# Side-chain swaps in a nanobody directed at SdhE

A binder for a site built from helices and an adjoining loop has to cover nonpolar side chains without stranding the charged groups and backbone atoms that lie among them. That was the problem posed by the FAD assembly factor SdhE from Piscirickettsiaceae, where leucines and prolines lay close to acidic, basic and hydroxyl-bearing residues.

Target sequence: MTKMQDSETQQAWLNRTLFQCKRGNLETELLLVAYAPKLLTASKQQQTLFLKLLNESDQDLFYWLLPNSLAQRPSCSWIPEEYQTLIMDIRDNYLISTR

Starting nanobody sequence: EVQLLESGGGEVQPGGSLRLSCAASGFTLSESIMSWYRQAPGKQREWVSTIFFSGITEYAESVKGRFTISRDNAKNTLYLQMSSLRAEDTAVYYCAAVRVAELFYKPPFEDGVEYWGQGTLVTVKP

All structures and outcomes described here came from computation, and none was checked by experiment. Residues are numbered sequentially along each chain, not by an antibody scheme.

In the starting model, the nanobody's second binding loop (CDR2) lay along the target helix bearing Met88, Asp92 and Leu95, which Ile33 of CDR1 also touched. CDR3 reached target Glu27, Leu30, Tyr94 and Leu95, as well as the loop around Pro67. Each trial applied one or more swaps to the parent sequence, meaning the best design up to that point.

## 1. F52N+F104M+E114Y

Variant F52N+F104M+E114Y had lower predicted affinity than the parent sequence. Binder Phe52 had rested against target Asp92 and Leu95, and binder Phe104 against target Glu27, Leu30 and Tyr94, while Glu114 only grazed the target loop. The variant could not be placed reliably on the target. Removing two aromatic rings plausibly cost nonpolar contact, although no single swap could be blamed.

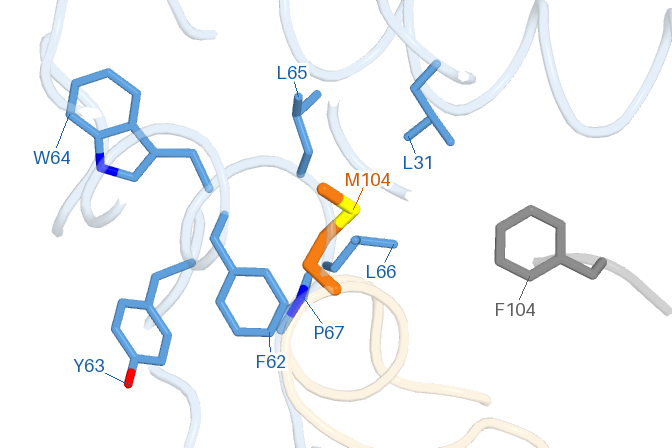
F104M overlaid on the parent's pose, with the old side chain gray, the new one orange, and target residues including Leu31, Leu65 and Leu66 blue. The close-ups each come from a single predicted structure, whose polar contacts are dashed; the text follows the consensus of the predictions, so the two can differ.

## 2. S32Y+P107G

Predicted binding after S32Y+P107G was worse than that of the parent sequence. Neither Ser32 in CDR1 nor Pro107 in CDR3 had touched the target consistently, and the variant's placement was uncertain, so contacts did not explain the result. Exchanging a rigid proline for glycine may have loosened CDR3.

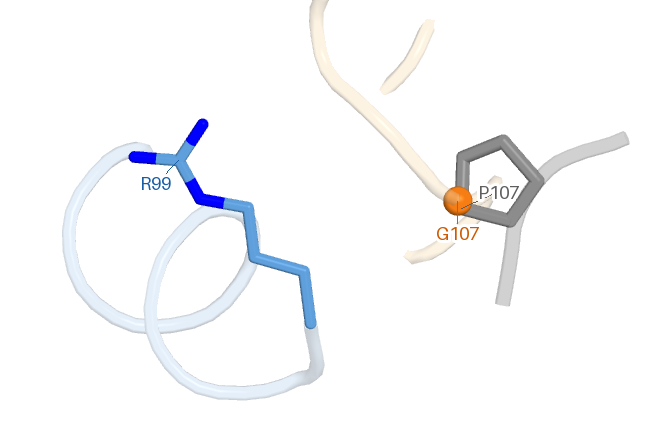
The binder's P107G swap, shown with target Arg99.

## 3. S54T+I56M+Y115V

The S54T+I56M+Y115V variant, set against the parent sequence, was predicted to be a weaker binder. Ser54 in CDR2 had hydrogen-bonded to target Asp92 through both backbone and side chain, while binder Ile56 and Tyr115 had met target Ile96 and Leu70, respectively. No dependable complex emerged. Threonine keeps a hydroxyl, but its added methyl may have disturbed those bonds, and either of the other swaps could have cost packing.

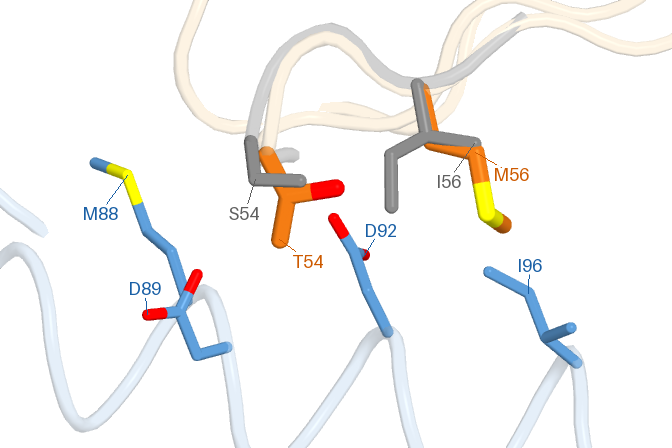
S54T and I56M overlaid on the parent's pose, with target Met88, Asp89, Asp92 and Ile96.

## 4. K106Y

Between the K106Y variant and the parent sequence, the variant was computed to bind more weakly. Lys106 in CDR3 had no lasting partner on the target, and the tyrosine variant found no well-defined position. The swap exchanged a flexible cation for an aromatic ring, but the contacts gave no reason for the decline.

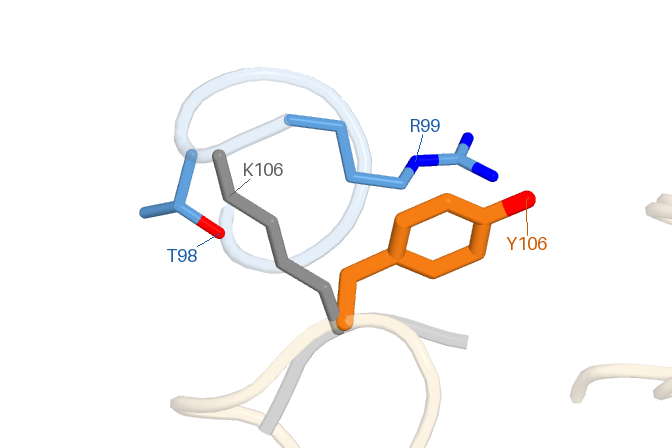
The binder's K106Y swap, shown with target Thr98 and Arg99.

## 5. F52W+V100L

When F52W+V100L was applied to the parent sequence, predicted binding went down. Binder Phe52 had lain against target Asp92 and Leu95, and Val100 in CDR3 against target Pro67. Both swaps added bulk while remaining hydrophobic. One of the larger side chains may have fitted poorly, but the modelled complex was too uncertain to show which.

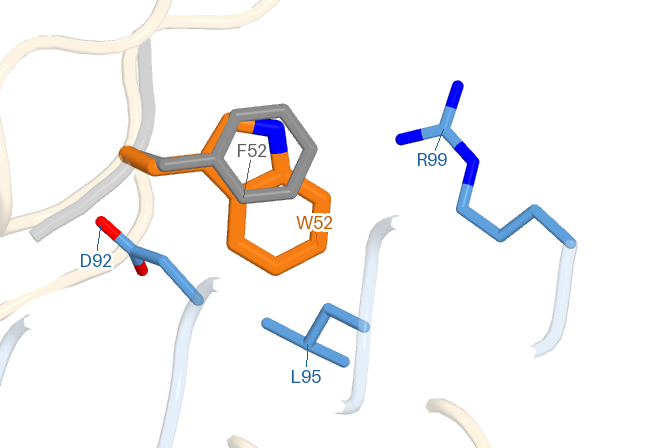
F52W overlaid on the parent's pose, with target Asp92, Leu95 and Arg99.

## 6. F104H

Variant F104H showed lower computed affinity than the parent sequence. Phe104 in CDR3 had sat among target Glu27, Leu30 and Tyr94, whereas the histidine variant could not be positioned with confidence. Histidine retains a flat ring but is more polar, so this single swap suggested that the patch preferred a nonpolar side chain.

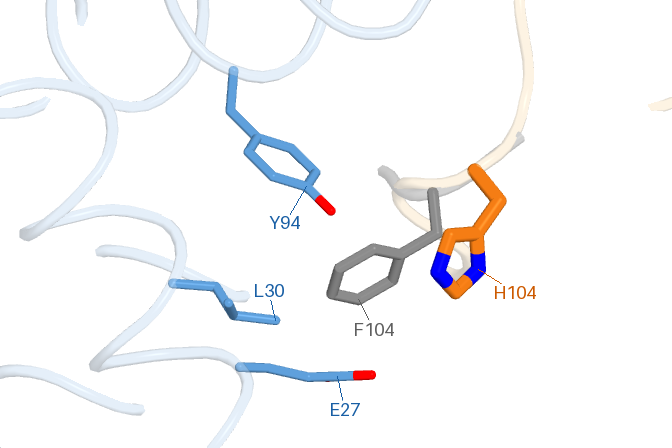
The binder's F104H swap, shown with target Glu27, Leu30 and Tyr94.

## 7. V100F+F104L

Predicted binding after V100F+F104L was better than that of the parent sequence. Where binder Val100 had touched only target Pro67, Phe100 reached Leu31, Leu66, Arg91 and Leu95. Binder Leu104 kept the contacts with target Glu27 and Tyr94, exchanged Leu30 for Leu66, and added a backbone hydrogen bond to Tyr94.

The new ring appeared to fill a largely nonpolar hollow that valine was too short to reach, and the smaller residue at 104 may have let CDR3 settle beside it. Their contributions were not separated, and both swaps were carried forward.

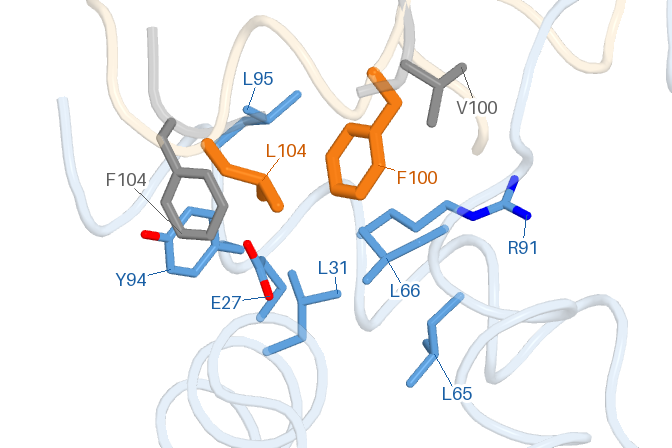
V100F and F104L, shown with target Glu27, Leu31, Leu66, Arg91, Tyr94 and Leu95.

## 8. E31R

Set against the new parent sequence, the E31R variant was predicted to be a far weaker binder. Glu31 in CDR1 had lain against target Ser75 and Cys76 and hydrogen-bonded to the Cys76 backbone. With arginine, no reliable binding geometry was found. A carboxylate accepts hydrogen bonds whereas a guanidinium donates them, so the charge reversal probably removed a polar anchor.

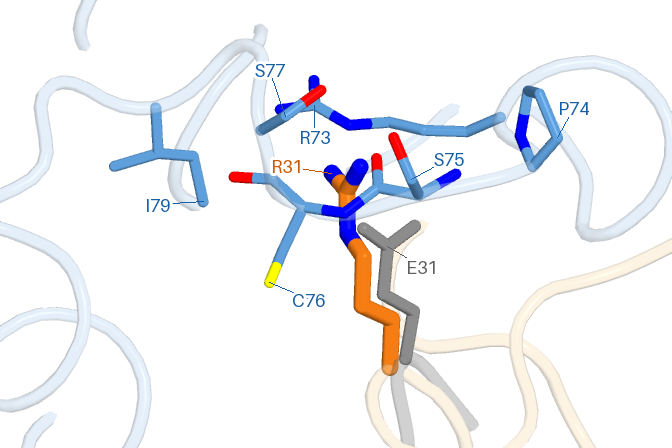
E31R overlaid on the parent's pose, with target Arg73, Pro74, Ser75 and Cys76.

## 9. E31D+F52H+I56L

Compared with the parent sequence, the E31D+F52H+I56L variant bound far more weakly in the model, and its placement was unresolved. Aspartate kept the charge of binder Glu31 but may have been too short to reach the target Cys76 backbone. Histidine put a more polar ring where binder Phe52 had covered target Asp92 and Leu95, and leucine altered the branching next to target Ile96. Any of these modest changes could have contributed.

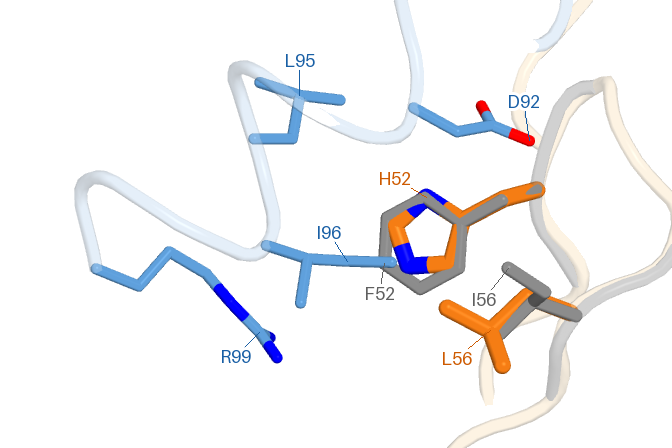
F52H and I56L overlaid on the parent's pose, with target Asp92, Leu95, Ile96 and Arg99.

## 10. T28Q+Y105L+P108V

With T28Q+Y105L+P108V applied, predicted binding stayed about flat, and the parent sequence was retained. Binder Tyr105 had touched and hydrogen-bonded to target Glu27, whereas Leu105 did neither. Val108 lost the proline's glancing contact with target Arg99, and binder residue 28 had no steady partner in either form. The tyrosine's hydrogen bond therefore seemed dispensable, unless another swap offset its loss.

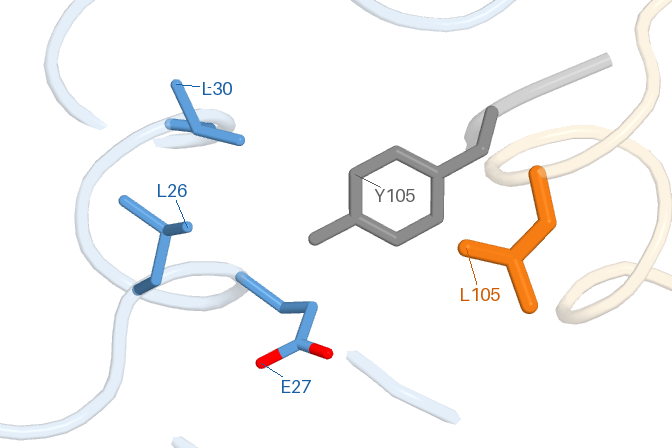
The binder's Y105L swap, shown with target Leu26, Glu27 and Leu30.

## 11. F100E

Variant F100E had far lower predicted affinity than the parent sequence. Binder Phe100 had been surrounded by target Leu31, Leu66, Arg91 and Leu95, and the glutamate variant yielded no trustworthy complex. Although Arg91 offered a possible countercharge, stripping water from a carboxylate among leucines is costly. That penalty, together with the lost ring, probably explained the drop.

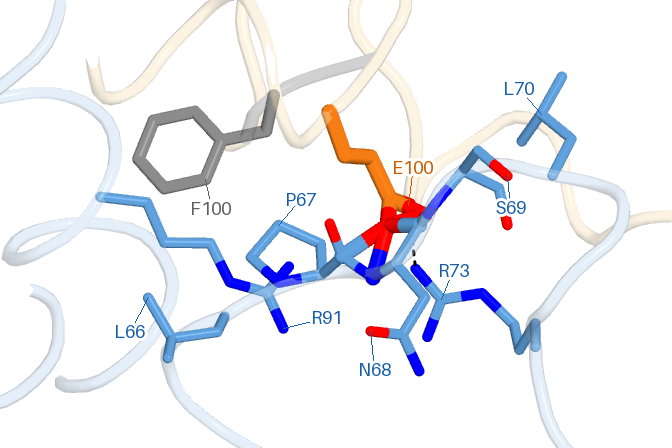
The binder's F100E swap, shown with target residues including Leu66, Pro67, Arg73 and Arg91.

## 12. E58D

Computed binding after E58D was on par with that of the parent sequence, and the swap was not kept. Glu58 in CDR2 had formed a salt bridge with target Arg99, which the shorter aspartate did not maintain. The bridge apparently added little, as is common for ion pairs that must compete with water.

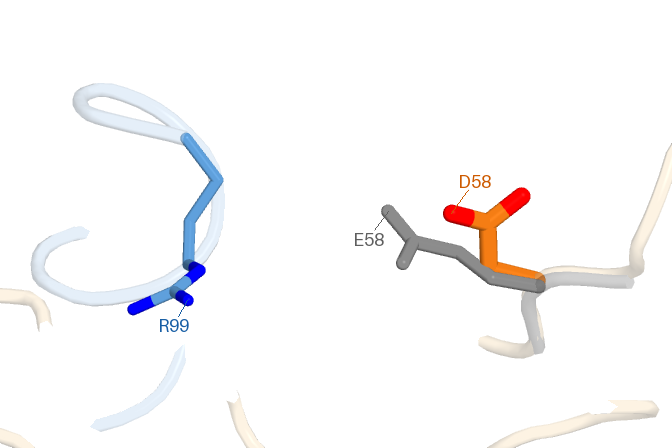
The binder's E58D swap, shown with target Arg99.

## 13. T28F+S54K+Y105L

The T28F+S54K+Y105L variant, set against the parent sequence, was modelled as a far weaker binder and had no settled position on the target. Binder Thr28 had made no steady contact, and Y105L had been tolerated in trial 10, so suspicion fell mainly on S54K. Lysine could in principle pair with target Asp92, but its long chain was unlikely to reproduce serine's compact hydrogen bonding.

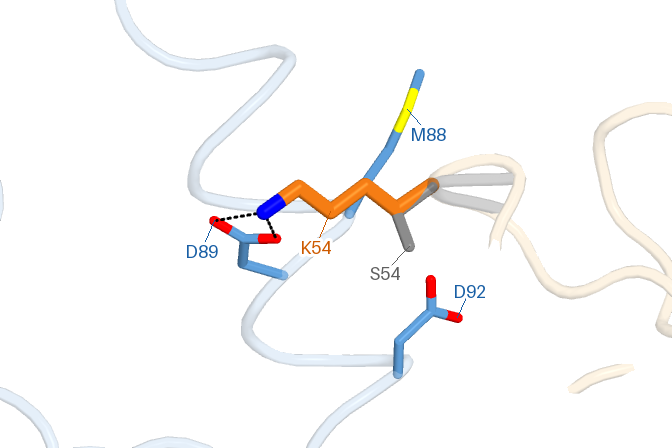
The binder's S54K swap, shown with target Met88, Asp89 and Asp92.

## 14. G26L+S54H

Between the G26L+S54H variant and the parent sequence, the variant was expected to bind far more weakly. Gly26 in CDR1 had merely brushed target Leu70, while binder Ser54 had held target Asp92. The variant's binding mode was undefined. As with threonine and lysine, a larger residue may have crowded position 54, although losing glycine could also have strained CDR1.

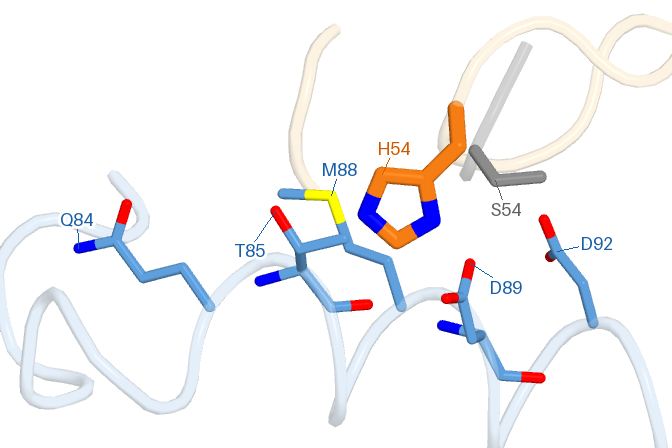
S54H overlaid on the parent's pose, with target Thr85, Met88, Asp89 and Asp92.

## 15. I33L+R99E+F109W

When I33L+R99E+F109W was applied to the parent sequence, predicted binding went up. The binder's Arg99 had only skimmed target Asn68 and Ser69, but Glu99 hydrogen-bonded to both the backbone and the side chain of Ser69. Binder Trp109 met the target's Arg99, which phenylalanine had not steadily reached, and binder Leu33 preserved the contact with target Leu95.

CDR1 also gathered around target Ser69, with Phe27 and Glu31 touching it and Thr28 forming a backbone-to-backbone hydrogen bond. Binder Phe53, Leu104 and Glu114 lost packing against target Asp92, Leu66 and Leu70, respectively. A better hold on Ser69 plausibly outweighed these losses, though no swap was tested alone. All three were carried forward.

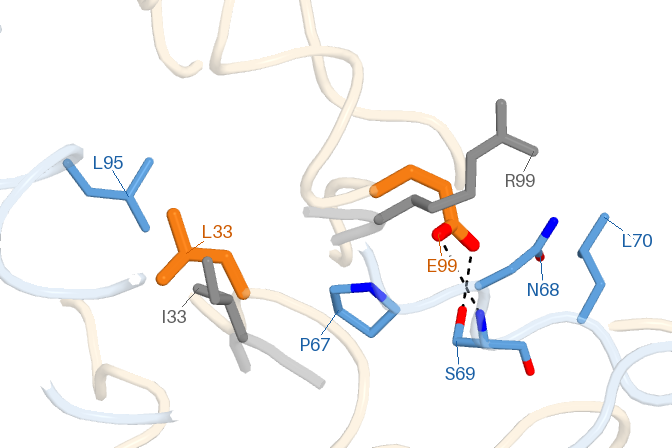
The binder's R99E and I33L swaps, shown with target Pro67, Asn68, Ser69, Leu70 and Leu95.

## 16. G112A

Variant G112A had higher predicted affinity than the parent sequence and replaced it. Neither glycine nor alanine at this CDR3 position made steady contact with the target. Elsewhere, binder Lys106 gained contact with target Thr98, and binder Tyr105 stopped packing against target Glu27. These shifts did not clearly explain the gain; alanine may have restricted the loop to a more suitable shape.

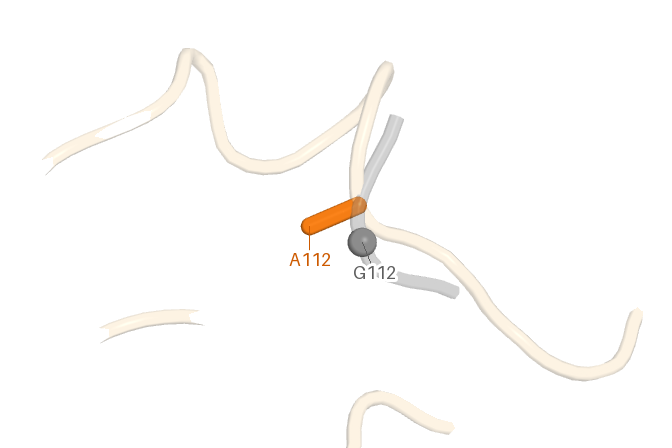
The binder's G112A swap, with no target residue near enough to be drawn.

## 17. E99L+L103I

Predicted binding after E99L+L103I was far worse than that of the parent sequence. Binder Leu99 leaned on target Asn68 but could not replace glutamate's hydrogen bonds to Ser69, and the CDR1 contacts with that serine vanished too. Binder Ile103 still touched target Leu95. New contacts, including a hydrogen bond from binder Glu114 to Ser69, did not compensate. Disruption around the serine was the likelier cause, though the swaps were not separated.

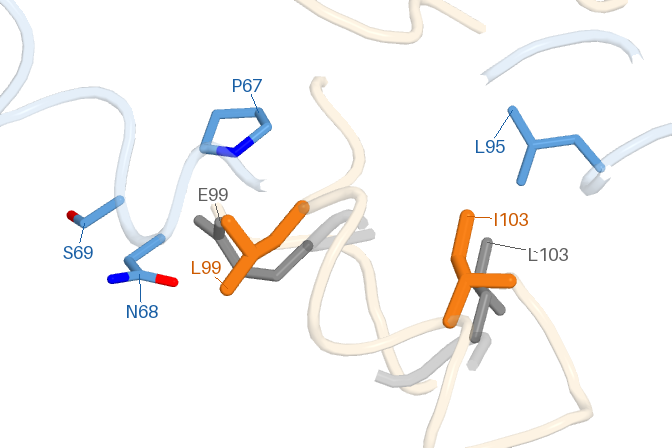
E99L and L103I, shown with target Pro67, Asn68, Ser69 and Leu95.

## 18. F53L+F100L

Set against the parent sequence, the F53L+F100L variant was computed to be a far weaker binder. Phe53 in CDR2 had touched target Pro67, Met88, Arg91 and Leu95 and made a backbone hydrogen bond to Asp92, whereas Leu53 only grazed Met88 and Asp92. Binder Leu100 retained only target Leu95 from the broad patch that phenylalanine had covered. The nanobody shifted, and its Glu31, Leu33 and Phe52 also lost contacts. Hydrophobicity alone seemed insufficient without the reach and flat faces of the rings.

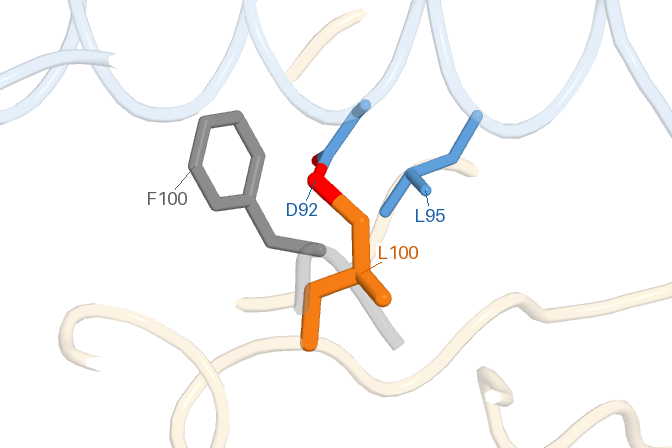
F100L with the parent binder laid onto the variant's pose, shown with target Asp92 and Leu95.

## 19. F52W+E58I+E99Y

Compared with the parent sequence, the F52W+E58I+E99Y variant was predicted to bind far more weakly. Binder Trp52 kept the contacts with target Asp92, Leu95 and Ile96, and Ile58 replaced the salt bridge to target Arg99 with simple packing. Binder Tyr99 lay against target Asn68 and Ser69 without glutamate's hydrogen bonds. CDR1 again released Ser69, with its Phe27 moving to target Leu70. The resemblance to trial 17 implicated the loss of Glu99, without clearing the other swaps.

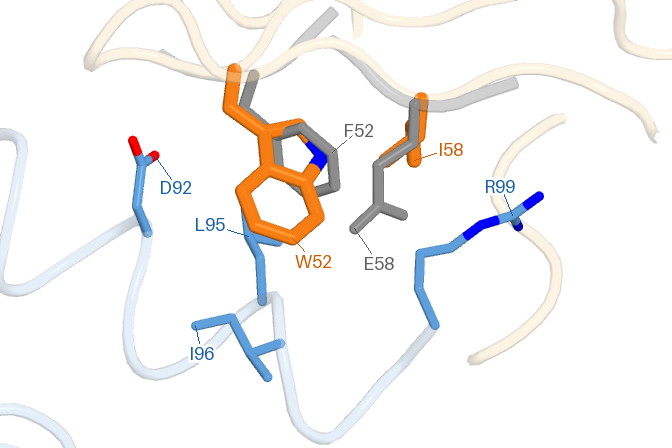
F52W and E58I, shown with target Asp92, Leu95, Ile96 and Arg99.

## The resulting design and what the target favored

The best design overall came from trial 16 and carried I33L+R99E+V100F+F104L+F109W+G112A. It was predicted to bind far better than the starting nanobody, and its interface was modelled with confidence.

Final sequence: EVQLLESGGGEVQPGGSLRLSCAASGFTLSESLMSWYRQAPGKQREWVSTIFFSGITEYAESVKGRFTISRDNAKNTLYLQMSSLRAEDTAVYYCAAVEFAELLYKPPWEDAVEYWGQGTLVTVKP

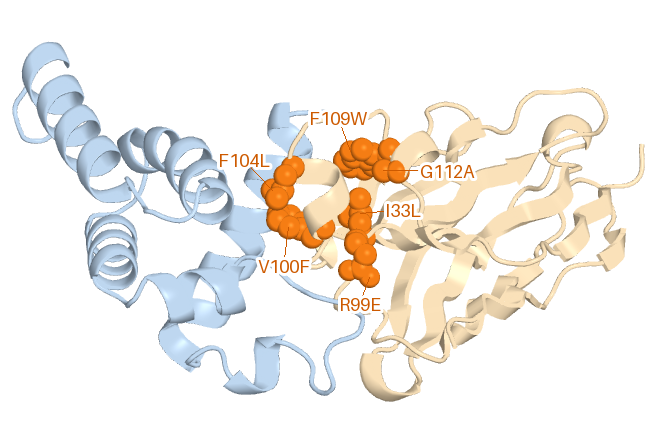
The final complex, with the target pale blue, the binder pale orange, and side chains that differ from the start as orange spheres.

The predictions favored a nonpolar core around target Leu95. Binder Phe53 and Phe100 spanned from that helix to target Pro67, supported by Leu33, Phe52, Leu103 and Trp109, while a nonpolar residue at binder position 104 met target Leu66 and Tyr94. Around this core they favored closely fitted hydrogen bonds: a small serine at binder position 54 for target Asp92, glutamate at 99 for target Ser69, and glutamate at 31 for the target backbone near Ser75. Alanine was preferred to glycine at binder position 112, despite making no steady contact.

The clearest things to avoid in the binder, judging from single swaps, were a negative charge at 100, arginine at 31, histidine at 104 and tyrosine at 106. Combined swaps also argued against enlarging Ser54, replacing Phe52 or Glu99, or reducing both Phe53 and Phe100 to leucine. The Glu58 salt bridge and the Tyr105 hydrogen bond appeared to matter little to predicted binding.